# Substitutions in a minibinder against a bacterial MPN domain-containing protein

The target is an MPN domain-containing protein from bacteria.

Target sequence: MEAALEIGRRFRDVEVRPDQPKIASAKDVADMLMPQMRDLKTEVFKVVYLNSNNRIIDVGNAATGTVNQAMPIVREIIHTALQKFAAAIICVHNHPSANIAPSPEDKKFTGELSAAGKLMGIKVLDHIIIGDNNYFSFTDEGLMV

Starting binder sequence: MSEEELRRELRRLARRLRRIIEDGKRTGDWEEFEERFFDMFEEFIKVVTSEEIFELFERILEQ

Modelled complex:
């Protein structure tokens, strides 16, 4: 826990990104990503990487959009967050069915990601499910640990 | 699992995690640190199955 935080602090302080958007709510993330995600035919998982001031460092794909796509791998997300010196992350994916209710698999993945993040000093702020012009936020619904 | 068995497993995981962190600080080998962490984490998620148990683990870890 503390070793990952110390490593991240050393490198985050030297990386400067000009004029990156600040994230204050699930709506901010949904407004940014829904136009590109609501019409996709497959599930696509994205991770929003944030610095300690909740500004976006990057947005990356956690899993490819394939018919047989499995849930993203927690280890790979945490590895990438450490490499980008993220202090926090938000996971975002779409449901092509437009049903925004989280599946049991969504809930299990979120719990595991949050647990790993807590131990590694990376805050998992939310998990957002994009539908057809609507979204579900684990944080807004009180389901985020 | 009994409460006593659970606490024993949580203490074992906490000692393992502390050692992983201590060794990582000593060596600076970030890749070895991540590998050992996620090896431990695979076992961790089998034992720590609820928010309540996670909170107990955090208290044990911080002792």

Every structure and every effect on binding described here comes from computation, not from experiment.

## 1. Glu51 to Pro

The first mutant changes Glu51 to Pro in the binder's third helix, where the glutamate grazes the target's Val145. The result is a large predicted loss, and the starting design remains the running best. The mutant cannot be placed reliably on the target. Proline restricts the backbone and lacks an amide hydrogen, so it may disturb this helix.

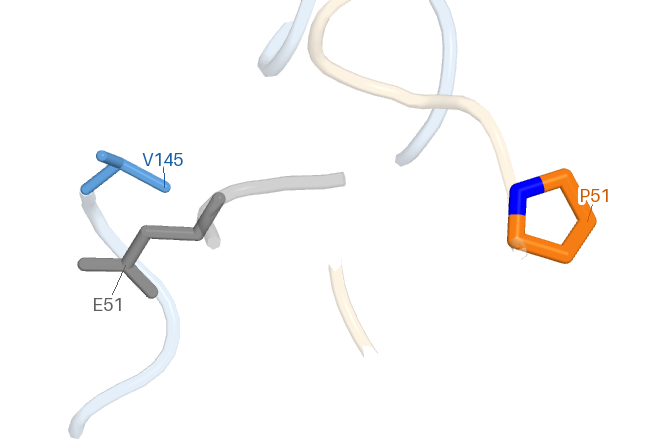
Glu51 to Pro near target Val145, overlaid on the earlier pose, with the old side chain gray, the new one orange and the target residue blue. Dashes in these pictures mark polar contacts in a single prediction; a bond that most other predictions lack is treated as absent in the text.

## 2. Leu17 to Phe

In the binder's first helix, Leu17 only brushes the target's Leu119. Changing it to Phe has a positive predicted effect, and this mutant becomes the running best. Phe17 now rests against Leu119, suggesting that the larger ring spans a gap to a hydrophobic partner that leucine could hardly reach.

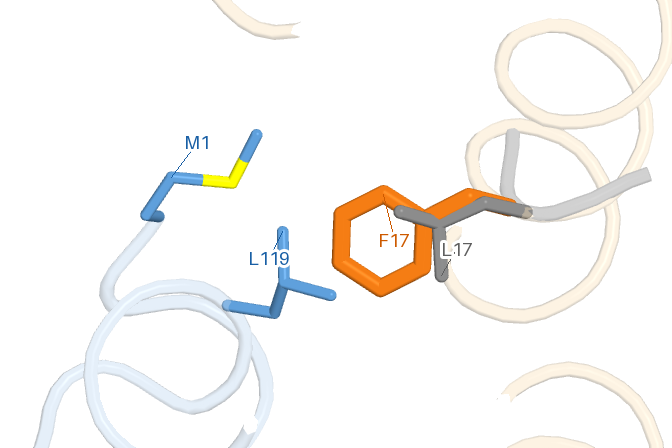
Leu17 to Phe, with target Met1 and Leu119.

## 3. Phe17 to Pro

The binder's Phe17, in contact with target Leu119, becomes Pro. The predicted effect is strongly negative, so Phe17 stays. No dependable bound arrangement emerges. Proline probably does double damage, removing the ring and interrupting the backbone hydrogen bonds of the first helix.

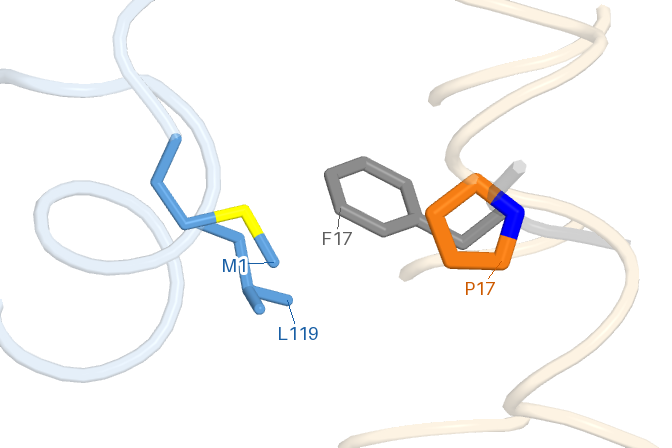
Phe17 to Pro, overlaid on the earlier pose, with target Met1 and Leu119.

## 4. Phe17 to Tyr and Phe37 to Arg

This mutant combines Phe17 to Tyr with Phe37 to Arg. Phe17 meets the target's Leu119, while Phe37, in the second helix, lies against target Ala116, Leu119 and Met120. Together they bring a large predicted loss, and neither is kept.

The binder's placement becomes uncertain. Burying a charged arginine in a nonpolar patch is a plausible cause, but its effect cannot be separated from that of the added tyrosine hydroxyl.

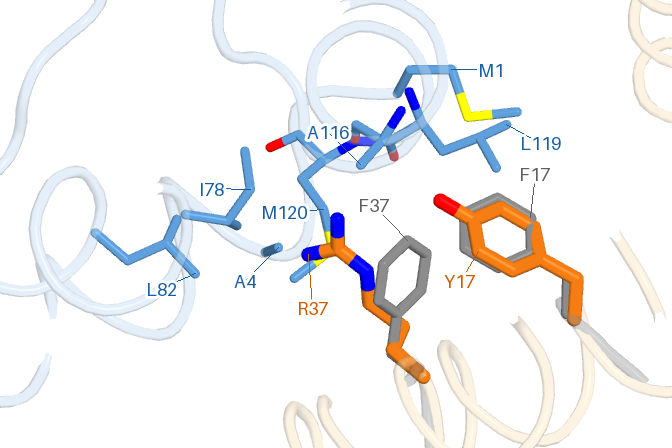
Phe17 to Tyr and Phe37 to Arg, overlaid on the earlier pose, with target residues including Ala116, Leu119 and Met120.

## 5. Glu58 to Met

Glu58, in the binder's third helix, has no consistent partner on the target. With Met in its place, the predicted effect is about neutral, and the running best keeps Glu58. The methionine skims target Met1 and Leu119, perhaps burying too little surface to matter.

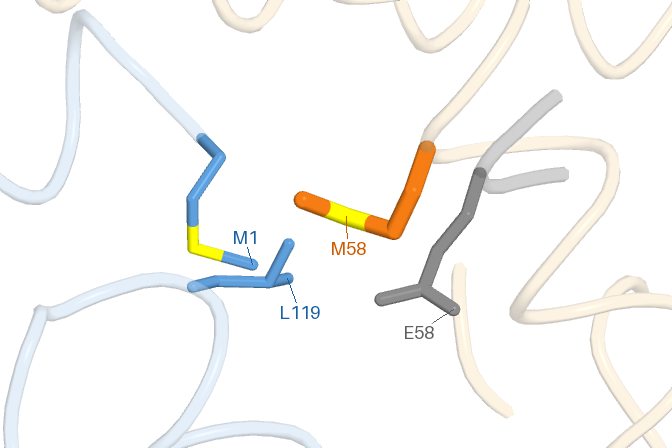
Glu58 to Met, with target Met1 and Leu119.

## 6. Phe57 to Ile

Phe57 to Ile replaces a third-helix ring that leans on the target's Leu119. A large predicted loss follows, and Phe57 is retained. The mutant has no well-defined position on the target. Isoleucine is hydrophobic too, but it is shorter and branches near the backbone, so reach and shape probably matter here.

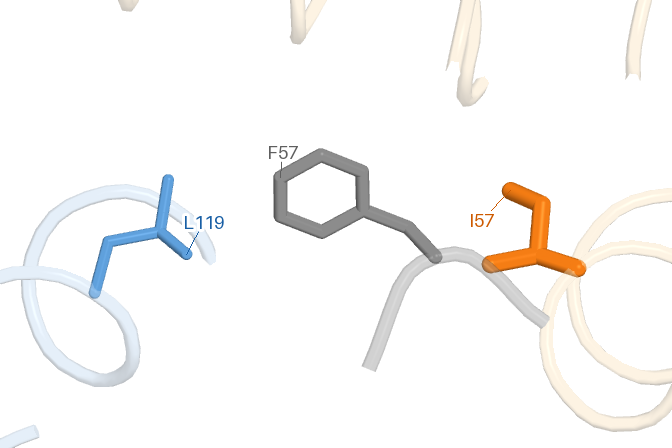
Phe57 to Ile, overlaid on the earlier pose, with target Leu119.

## 7. Phe38 to Trp

In the second helix, Phe38 sits against the target's Arg75 and Ile78. Substituting Trp yields a predicted gain, and Trp38 joins Phe17 in the running best.

Tryptophan keeps both partners and also reaches target Val74 and Ala116, although binder Glu34 loses its contact with target Leu82. The broader indole ring likely covers more of the nonpolar surface between these helical stretches of the target.

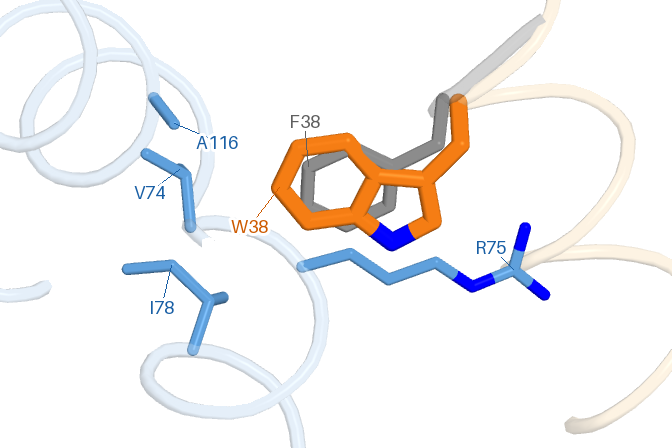
Phe38 to Trp, with target Val74, Arg75, Ile78 and Ala116.

## 8. Phe17 to Leu and Glu34 to Asp

Phe17 to Leu is paired with Glu34 to Asp. Phe17 contacts target Leu119, and Glu34, in the second helix, forms a hydrogen bond with target His79. The predicted effect is strongly negative, leaving the running best unchanged.

Asp34 keeps the hydrogen bond, settles against His79 and forms a salt bridge with target Arg75. Binder Lys25 and Phe33 also pick up target Ala3 and Ala4, respectively. However, Leu17 hardly reaches Leu119, and binder Phe57 loses its packing there. Poorer coverage of Leu119 may outweigh the new contacts, though neither substitution is tested alone on this running best.

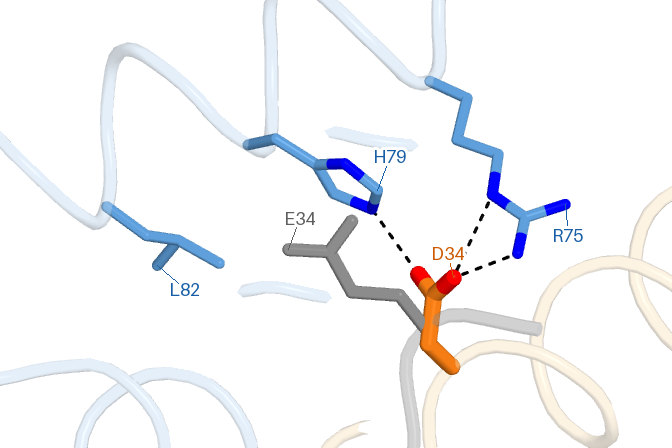
Glu34 to Asp, with target Arg75, His79 and Leu82.

## 9. Phe54 to Leu

Phe54, in the third helix, lies across the target's Ala115, Lys118 and Leu119. Changing it to Leu gives a predicted loss, so Phe54 stays. Leucine still meets Ala115 and Lys118 but no longer Leu119, and that missing hydrophobic contact is the likely cost.

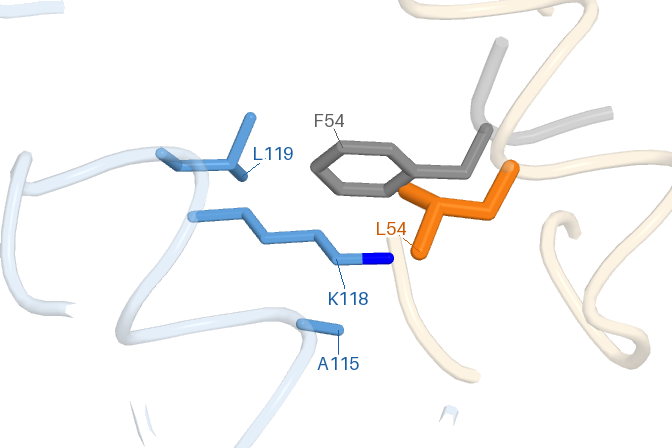
Phe54 to Leu, with target Ala115, Lys118 and Leu119.

## 10. Phe17 to Ser

Here Ser replaces Phe17, the first helix's contact with target Leu119. The predicted loss is large, and the substitution is dropped. No reliable complex is found. A small polar side chain presumably cannot stand in for the ring, and serine also favors helices only weakly.

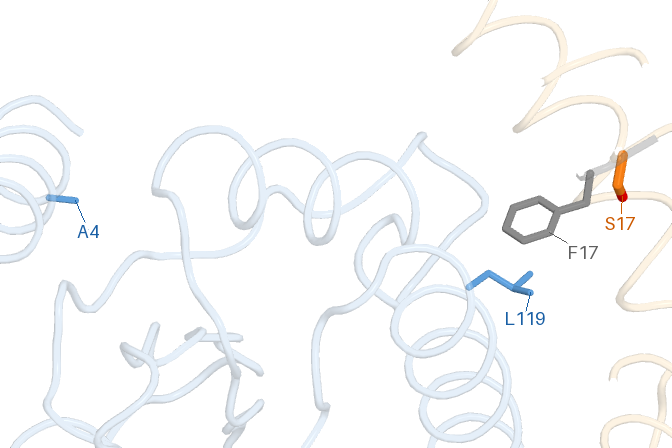
Phe17 to Ser, with target Ala4 and Leu119.

## 11. Glu51 to Asp

Glu51 to Asp shortens the third-helix side chain that lightly touches target Val145. Predicted binding is essentially unchanged, and Glu51 remains in the running best. Aspartate makes fuller contact with Val145 without an evident benefit. Preserving the negative charge may be why the exchange is tolerated.

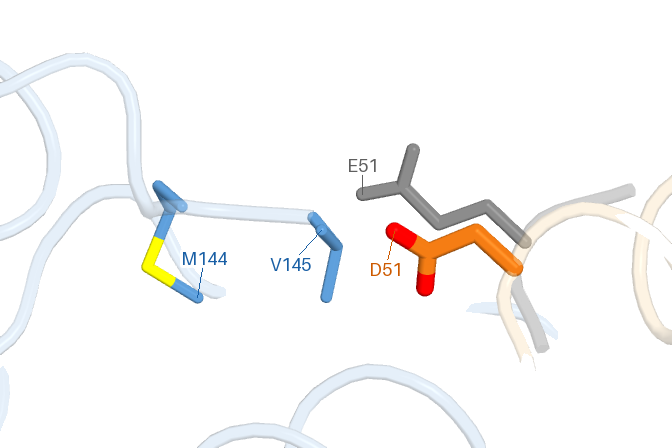
Glu51 to Asp, with target Met144 and Val145.

## 12. Trp38 to Gln

The binder's Trp38, which covers target Val74, Arg75, Ile78 and Ala116, becomes Gln. This has a strongly negative predicted effect, and Trp38 is kept. The mutant's binding arrangement is unresolved. A flexible polar amide is probably a poor match for a largely nonpolar surface that accommodates either Phe or Trp.

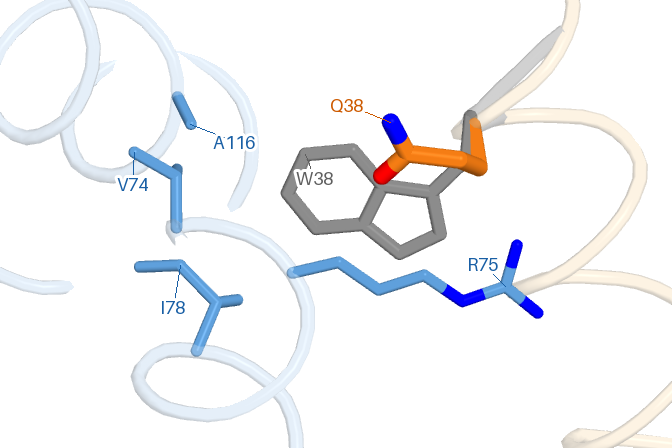
Trp38 to Gln, overlaid on the earlier pose, with target Val74, Arg75, Ile78 and Ala116.

## 13. Met40 to Asp and Glu51 to Gln

Met40 to Asp, in the second helix, accompanies Glu51 to Gln. The original residues make only glancing contacts, with target Leu119 and Val145 respectively. The pair produces a large predicted loss and is not carried forward.

No trustworthy placement results. Asp40 may put a charge among the binder's hydrophobic side chains, while Gln51 removes a charge near target Lys118. Either or both could be responsible.

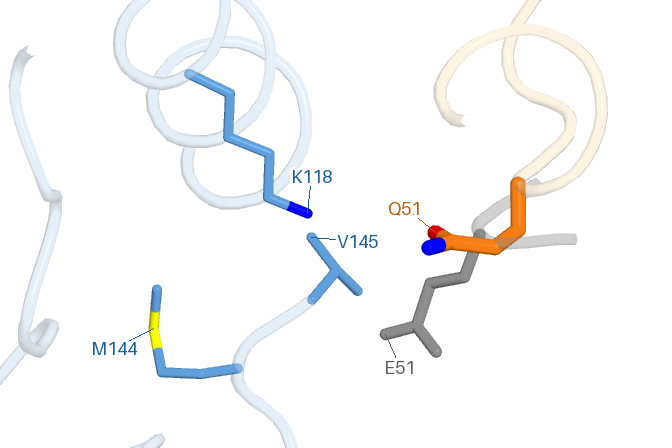
Glu51 to Gln, with target Lys118, Met144 and Val145.

## 14. Phe37 to Ile

In the running best, Phe37 presses against the target's Leu119 and Met120. Replacing it with Ile causes a large predicted loss, so Phe37 remains. The model cannot settle the mutant on the target. As at binder position 57, a branched aliphatic side chain seems unable to fill the space of a flat ring.

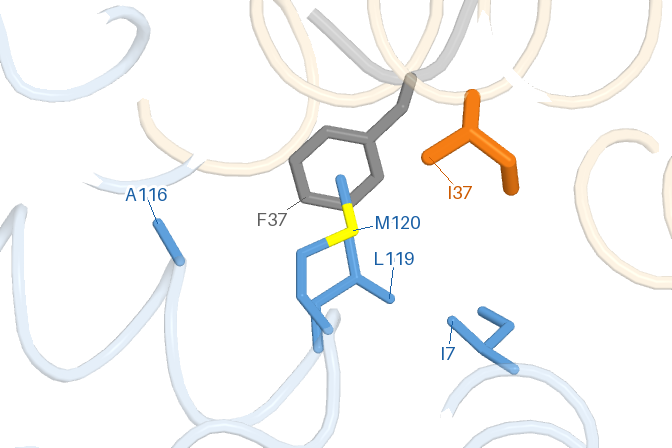
Phe37 to Ile, with target Ile7, Ala116, Leu119 and Met120.

## 15. Phe17 to Pro

Phe17, still against target Leu119, is changed to Pro in the binder that now carries Trp38. The predicted effect is strongly negative, and the running best stands. Again there is no credible bound arrangement, suggesting that Trp38 cannot compensate for a missing ring and a probably distorted first helix.

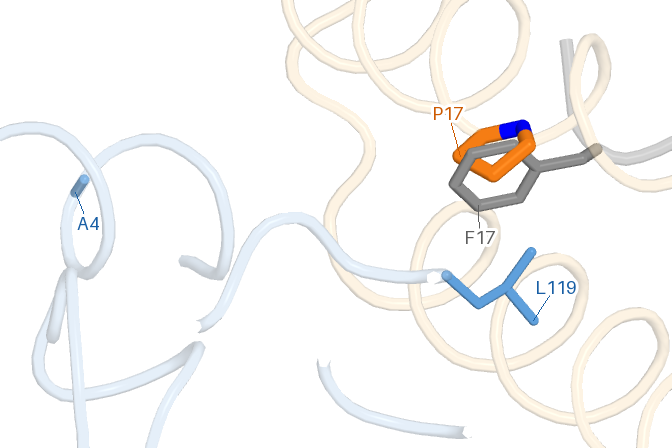
Phe17 to Pro, with target Ala4 and Leu119.

## 16. Ile21 to Arg and Trp30 to Met

This mutant joins Ile21 to Arg, in the first helix, with Trp30 to Met, in the second. Ile21 contacts target Ala3, Ala4 and Ile7, while Trp30 contacts target Ile7 and Phe11. The outcome is a predicted gain, and both substitutions enter the running best.

Neither new side chain touches the target consistently, while binder Glu34 regains its contact with target Leu82. These contacts do not readily explain the gain, and neither substitution can be credited alone. The old side chains' packing near the target's N-terminus appears dispensable.

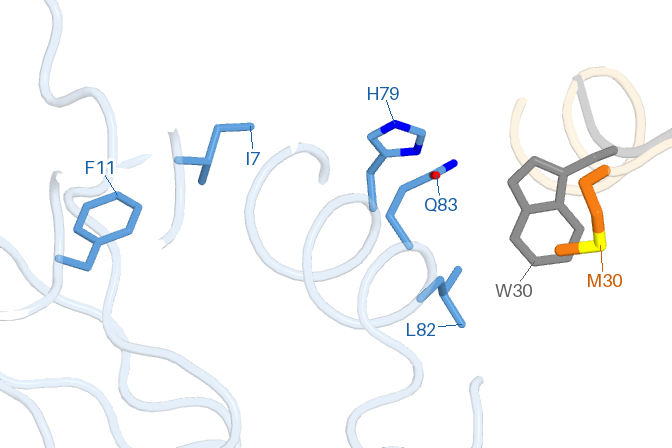
Trp30 to Met, with target Ile7, Phe11, His79, Leu82 and Gln83.

## 17. Phe41 to Leu and Phe44 to Tyr

Phe41 to Leu and Phe44 to Tyr both alter the second helix. Phe41 rests on target Ala115, Ala116 and Leu119, and Phe44 also meets Leu119. The predicted loss is large, and both phenylalanines stay.

The mutant lacks a reliable position on the target. Leucine may leave a gap over the small alanines, or the tyrosine hydroxyl may be buried without a partner; the pair does not distinguish these explanations.

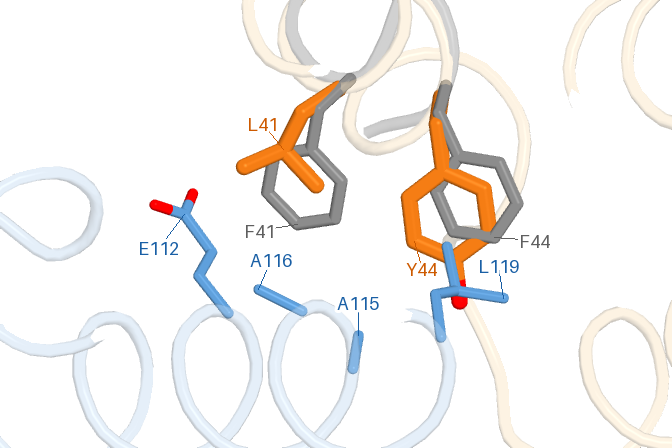
Phe41 to Leu and Phe44 to Tyr, overlaid on the earlier pose, with target Glu112, Ala115, Ala116 and Leu119.

## The resulting binder and the target's preferences

The best design overall is mutant 16, which carries Leu17 to Phe, Ile21 to Arg, Trp30 to Met and Phe38 to Trp. It shows a large predicted gain over the start, and its interface is modelled with confidence.

Final binder sequence: MSEEELRRELRRLARRFRRIREDGKRTGDMEEFEERFWDMFEEFIKVVTSEEIFELFERILEQ

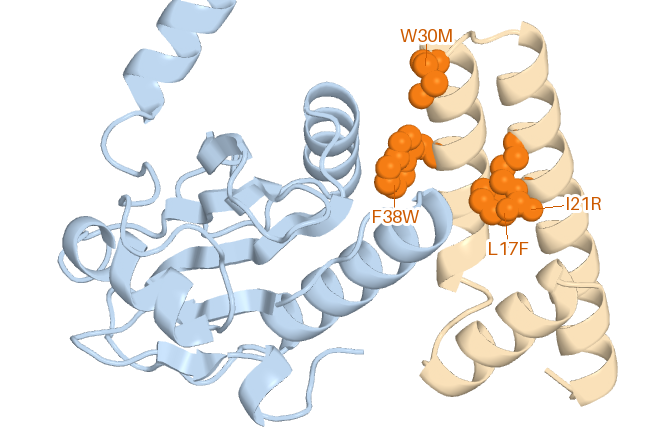
The whole final complex, with the target pale blue, the binder pale orange and the side chains that differ from the start as orange spheres.

The predictions favor aromatic side chains gathered around the target's Leu119, supplied by binder Phe17, Phe37, Phe41, Phe44, Phe54 and Phe57. Single substitutions support Phe at positions 17, 37, 54 and 57, whereas 41 and 44 are tested only together. At binder position 38, the broad ring of Trp is preferred over target Val74, Arg75, Ile78 and Ala116. Binder Phe33 and Ile45, never varied, add packing against target Met120 and Glu112, respectively.

Acidic binder residues provide the modelled polar contacts: Glu34 hydrogen-bonds to target His79, and Glu35 and Glu51 form salt bridges with target Arg75 and Lys118, respectively. Their individual value is less certain, though Asp serves about as well at position 51.

The predictions argue against proline in the binder's helices and against small, polar or charged replacements for the central rings, where even Leu and Ile fall short. They show no need for target contacts from positions 21, 30 or 58. Above all, they favor intact helices that hold large aromatic side chains against Leu119 and the neighboring hydrophobic surface of the target.